Target, a DUF1499 domain-containing protein from Fusobacteriia: MKYILILSLLLLVGCTPATKKETGIIQGKFYPCPTSPNCVSSMVIEKNSHYIKPIVYNNITRNLAKEKIIVILEKSKNTTIIEYNDEYIHAEVRSAFFKFIDDIEFYFPKDKNIIHVRSLARTGYSDFGVNRKRMEKIRVKFYE

Starting nanobody (VHH): EVQLVESGGGLVQAGGSLRLSCVASGITVSTSLLAWYRQPPGNERDWVATILPKPIFYADSVKGRFTVSRDNAKNTLYLQMNSLEPEDTATYYCWDLENEIWGQGTLVTVSS

The target site comprises a helix bearing Glu67, Ile70, Val71 and Glu74, and a strand from Thr80 to Asn85. The binder meets it with all three CDR loops and framework residues including Tyr37 and Trp47. Numbering is sequential along each chain, not by an antibody scheme.

Every structure and binding effect here is computed rather than measured. Each design is made from, and compared with, the best so far, called the reference. Mutations are always in the binder.

## Design 1: position 31

Mutating threonine 31 to aspartate in CDR1 leaves predicted affinity about the same. Neither residue keeps contact with the target, so the added charge probably has little to act on. The starting design remains the reference.

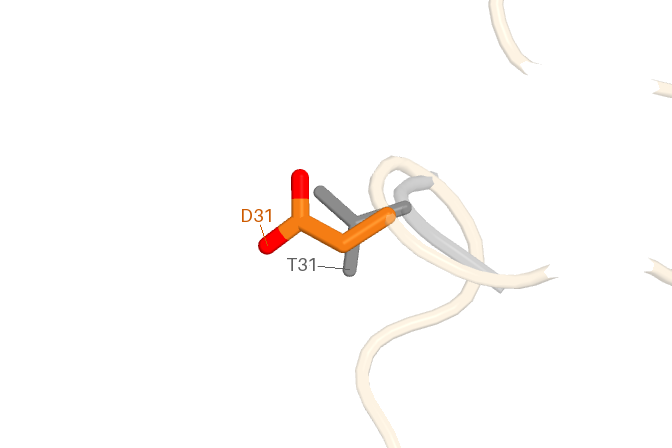
Threonine 31 to aspartate, with the old side chain gray and the new orange; target residues, blue in close-ups, are too distant to appear. The close-ups each come from a single predicted structure, whose polar contacts are dashed; only those that persist from model to model count as bonds in the text.

## Design 2: position 52

Leucine 52 to glycine in CDR2 has a strongly negative predicted effect. Leu52 rests against target Glu74, and without it no reliable binding pose emerges. Glycine removes the side chain and may also loosen the loop.

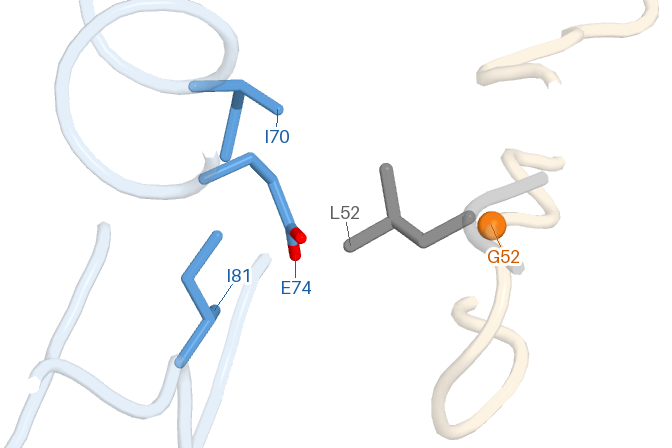
Leucine 52 to glycine, with target Ile70, Glu74 and Ile81.

## Design 3: position 57

With phenylalanine 57 to isoleucine in CDR2, the nanobody is predicted to bind far worse. Phe57 lies along the target strand from Ile81 to Tyr84, whereas the mutant cannot be placed with confidence. A smaller, branched side chain probably cannot cover that stretch as a flat ring does.

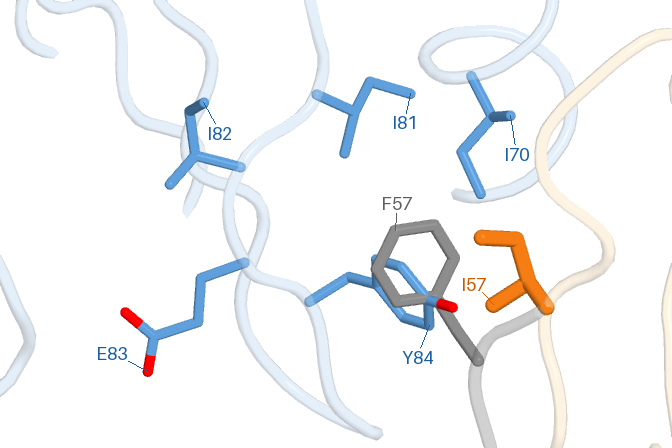
Phenylalanine 57 to isoleucine, with target Ile70 and Ile81 through Tyr84.

## Design 4: positions 33 and 57

Leucine 33 to histidine in CDR1, together with phenylalanine 57 to tyrosine, underperforms heavily in silico. Leu33 normally meets target Val71 and Glu74, so helix and strand contacts both become more polar. The modelled complex turns uncertain, and either mutation could be responsible.

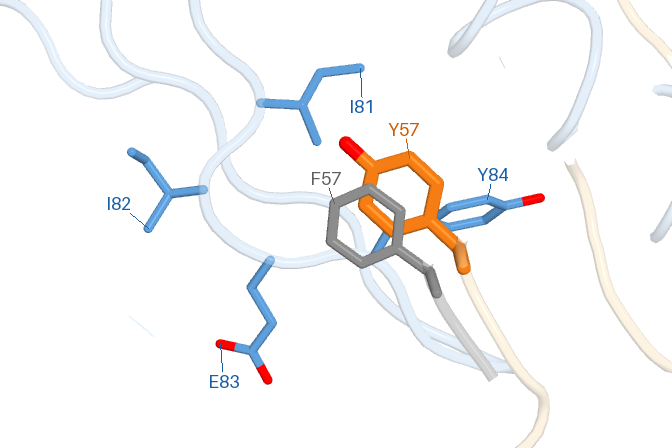
Phenylalanine 57 to tyrosine, with target Ile81 through Tyr84.

## Design 5: positions 50, 52 and 57

Combining threonine 50 to asparagine, leucine 52 to phenylalanine and phenylalanine 57 to leucine gives a much poorer predicted binder. In the reference, Thr50 hydrogen-bonds to target Glu67 and touches target Tyr84. Reshaping CDR2 against both helix and strand leaves no dependable pose and no single culprit.

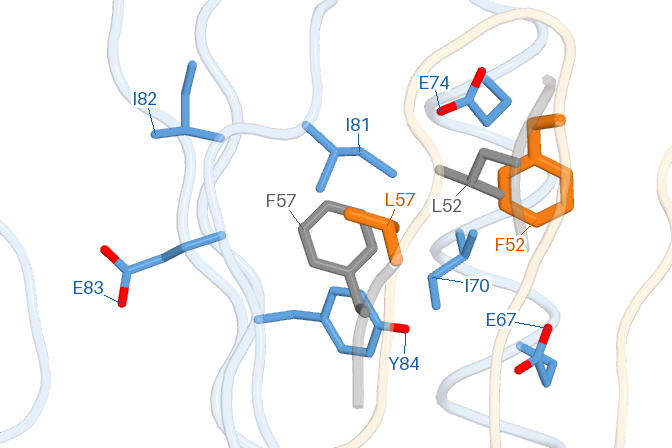
Phenylalanine 57 to leucine and leucine 52 to phenylalanine, with target Glu67, Ile70, Glu74 and Ile81 through Tyr84.

## Design 6: position 33

The predicted effect of leucine 33 to lysine is roughly neutral. Lys33 keeps the contact with target Glu74, without forming a salt bridge, and loses target Val71. Binder Leu52 picks up target Ile70, which may compensate. The reference stays unchanged.

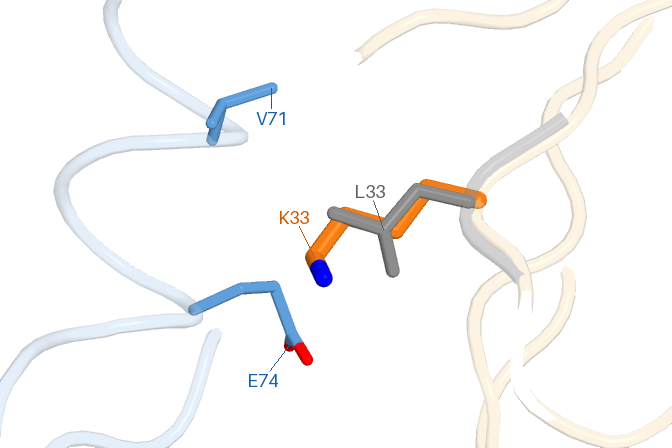
Leucine 33 to lysine, with target Val71 and Glu74.

## Design 7: positions 28, 31 and 56

This design joins threonine 28 to alanine and threonine 31 to aspartate in CDR1 with isoleucine 56 to threonine in CDR2, and it outperforms the reference in silico. None of these positions steadily touches the target before or after, so contacts do not explain the gain. Asp31 alone was neutral, but all three mutations pass into the new reference.

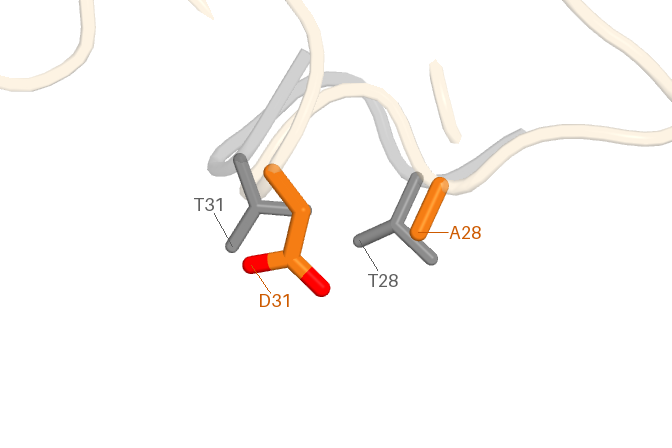
Threonine 28 to alanine and threonine 31 to aspartate, with no target residue near enough to draw.

## Design 8: positions 33, 35 and 57

Predicted affinity is far lower with leucine 33 to lysine, alanine 35 to lysine and phenylalanine 57 to isoleucine. Ala35, in CDR1, just brushes target Glu67, and the mutant complex is too uncertain to show whether lysine fits there. Ile57, already damaging alone, may suffice to explain the loss.

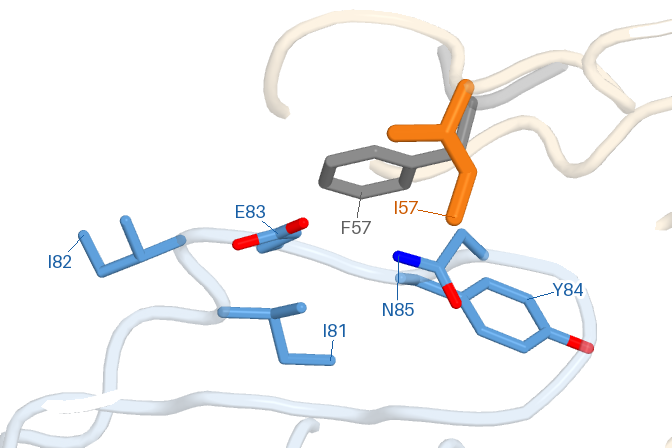
Phenylalanine 57 to isoleucine, laid onto the earlier design's pose, with target Ile81 through Asn85.

## Design 9: positions 52, 57 and 97

Leucine 52 to valine, phenylalanine 57 to tyrosine and leucine 97 to isoleucine together have a large negative predicted effect. Leu52 in the current reference touches target Glu74 and Ile81, while Leu97 in CDR3 covers target Glu67, Ile70 and Val71. Each swap is conservative, yet no convincing pose remains, suggesting that exact shape matters at one or more of these positions.

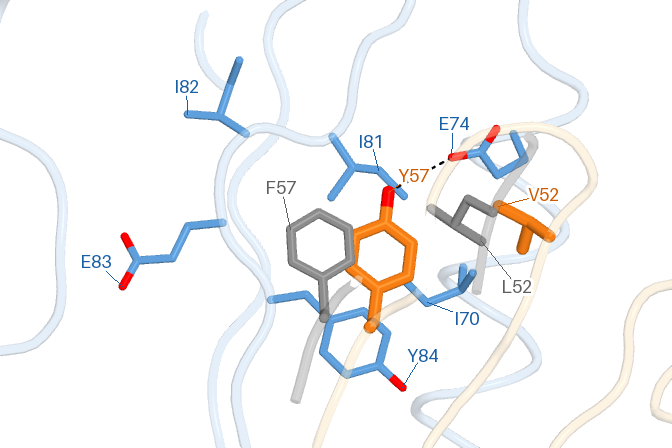
Phenylalanine 57 to tyrosine and leucine 52 to valine, with target Ile70, Glu74 and Ile81 through Tyr84.

## Design 10: positions 52, 59 and 97

A design with leucine 52 to threonine, alanine 59 to valine and leucine 97 to alanine is predicted to bind much worse. It shortens both leucines facing the helix and enlarges a CDR2 residue that only grazes target Asp86. Lost hydrophobic packing is a plausible cause, though the uncertain pose cannot confirm it.

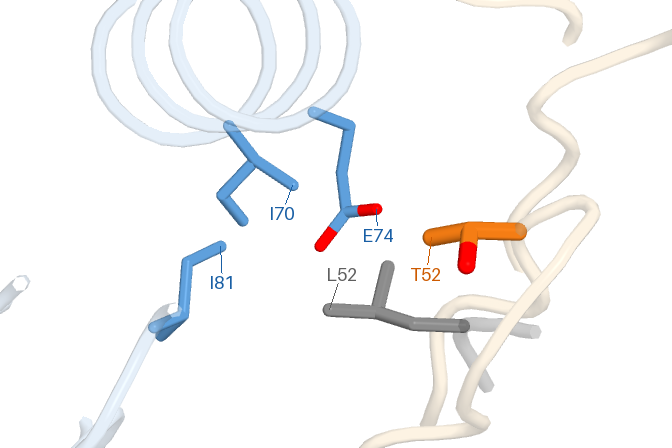
Leucine 52 to threonine, with target Ile70, Glu74 and Ile81.

## Design 11: positions 50 and 57

Pairing threonine 50 to asparagine with phenylalanine 57 to tryptophan sharply lowers predicted affinity. Both original residues touch target Tyr84, and the mutant has no trustworthy placement. The larger ring may crowd the strand, or asparagine may fit poorly beside target Glu67.

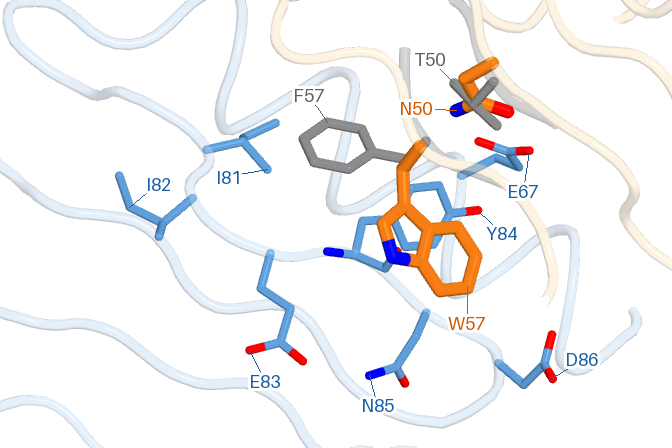
Phenylalanine 57 to tryptophan and threonine 50 to asparagine, laid onto the earlier pose, with target Glu67 and Ile81 through Asp86.

## Design 12: position 50

Threonine 50 to alanine underperforms in silico by a wide margin. Alanine lacks the hydroxyl that bonds to target Glu67 and offers less surface to target Tyr84. Either loss could explain why the complex is no longer well defined.

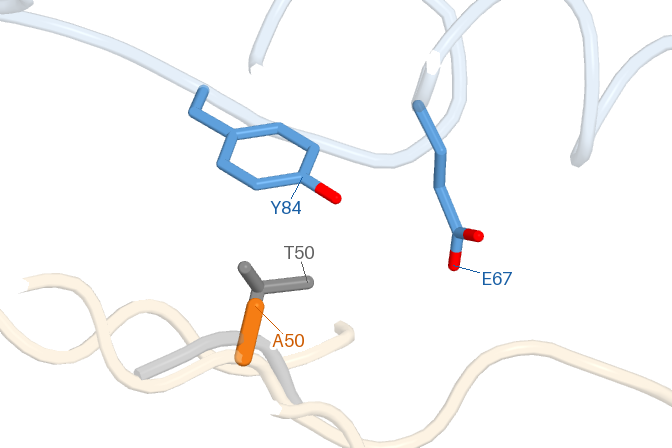
Threonine 50 to alanine, with target Glu67 and Tyr84.

## Design 13: positions 98 and 100

Glutamate 98 to valine and glutamate 100 to lysine, both in CDR3, make a better predicted binder. Val98 gives up a salt bridge to target Lys75 but still meets target Val71, a suitably nonpolar partner. Position 100, previously without steady contact, now lightly touches target Leu64. Binder Trp95 leaves that leucine to lie against target Glu67 and hydrogen-bond to it.

Removing negative charge may also suit this acidic site, although neither mutation is tested alone. Both enter the reference.

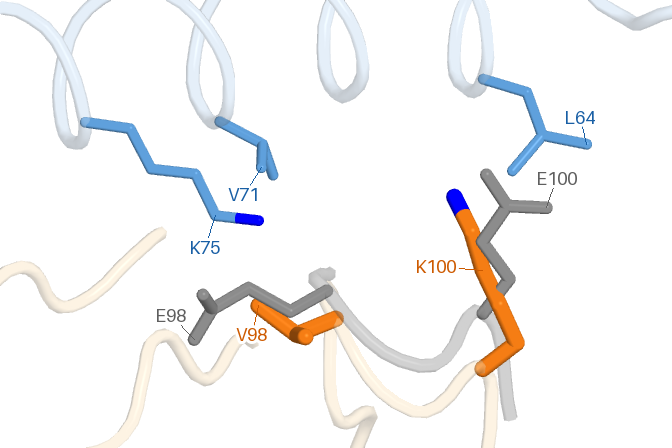
Glutamate 98 to valine and glutamate 100 to lysine, with target Leu64, Val71 and Lys75.

## Design 14: positions 52 and 57

For leucine 52 to valine with phenylalanine 57 to asparagine, the predicted effect is strongly negative. Valine has less reach toward target Glu74 and Ile81, and asparagine replaces the ring along the strand with a small polar group. Either change could account for the unresolved pose.

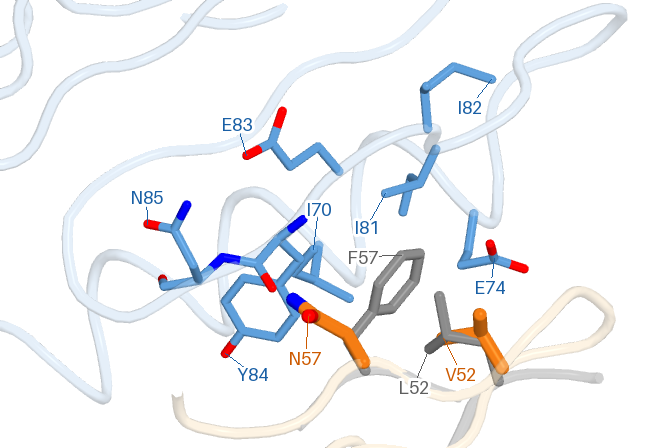
Phenylalanine 57 to asparagine and leucine 52 to valine, laid onto the earlier pose, with target Ile70, Glu74 and Ile81 through Asn85.

## Design 15: position 57

On its own, phenylalanine 57 to leucine gives far lower predicted affinity. The ring's contacts with target Ile81 through Tyr84 give way to an unreliable arrangement. As with isoleucine, hydrophobicity alone appears insufficient.

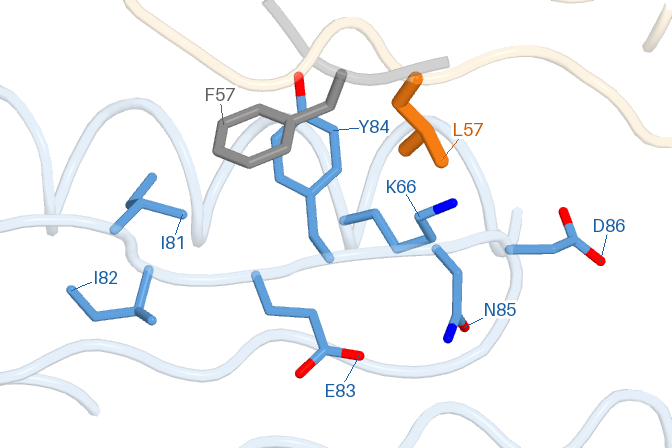
Phenylalanine 57 to leucine, with target Lys66 and Ile81 through Asp86.

## Design 16: positions 33, 57 and 97

Leucine 33 to valine, phenylalanine 57 to valine and leucine 97 to histidine yield a much poorer predicted binder. The valines shrink side chains facing the helix and strand, while histidine brings polarity where Leu97 meets target Glu67 and Val71. No clear pose results, and losing Phe57 may be reason enough.

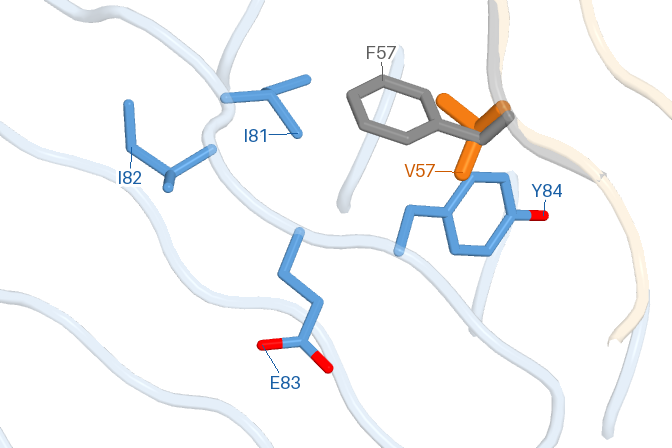
Phenylalanine 57 to valine, laid onto the earlier pose, with target Ile81 through Tyr84.

## Design 17: position 55

With proline 55 to asparagine in CDR2, predicted affinity is higher. Pro55 only skims target Ile81, whereas Asn55 hydrogen-bonds to its backbone, and binder Leu52 gains contact with target Ile70. Unlike proline, asparagine can donate hydrogen bonds, which probably suits the strand's available backbone. This design becomes the reference.

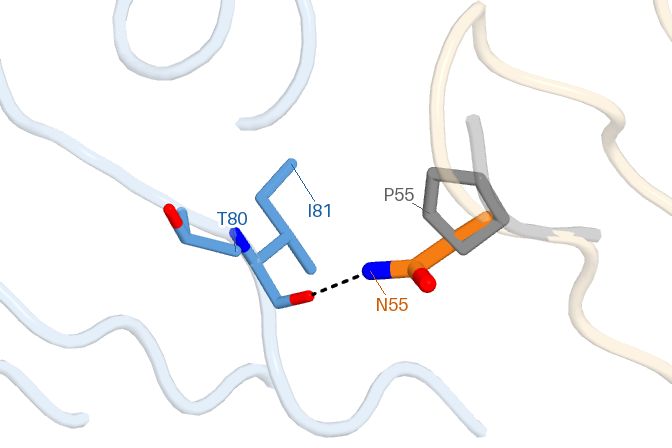
Proline 55 to asparagine, with target Thr80 and Ile81.

## What the target wants

The best design overall: EVQLVESGGGLVQAGGSLRLSCVASGIAVSDSLLAWYRQPPGNERDWVATILPKNTFYADSVKGRFTVSRDNAKNTLYLQMNSLEPEDTATYYCWDLVNKIWGQGTLVTVSS

It carries Ala28, Asp31, Asn55, Thr56, Val98 and Lys100, has a confidently modelled interface, and is predicted to bind far better than the starting nanobody.

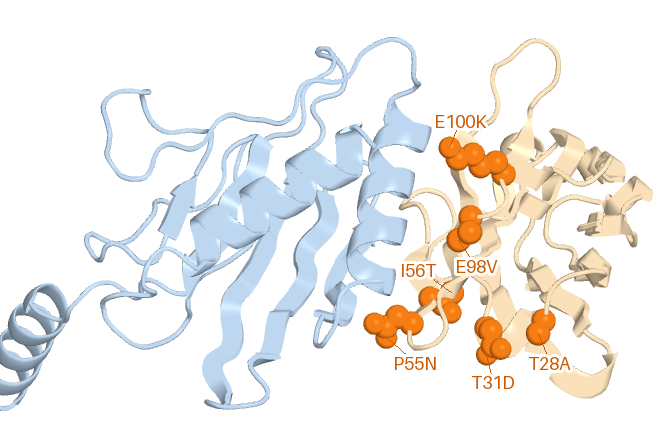
The whole final complex, target pale blue and binder pale orange, with side chains that differ from the start as orange spheres.

Along the target strand, the predictions favor phenylalanine at binder position 57 and a hydrogen-bonding asparagine at 55. Between strand and helix, they favor leucine at 52 and threonine at 50. The final Thr50 touches target Tyr84 without its earlier bond to target Glu67, so its shape may matter as much as its hydroxyl.

On the helix, binder Tyr37 and Trp95 hydrogen-bond to target Glu67, while nonpolar Leu33, Leu97 and Val98 gather around target Val71. Position 33 also tolerates lysine, and Leu97 is never varied alone. In the framework, Trp47 covers target Tyr84 and Asn85, and Asp60 remains near target Asp86, a possible repulsion left untested.

The predictions argue against replacing Phe57 or stripping the side chains at 50 and 52. They favor keeping that core intact, with a backbone hydrogen bond beside it and a less acidic CDR3.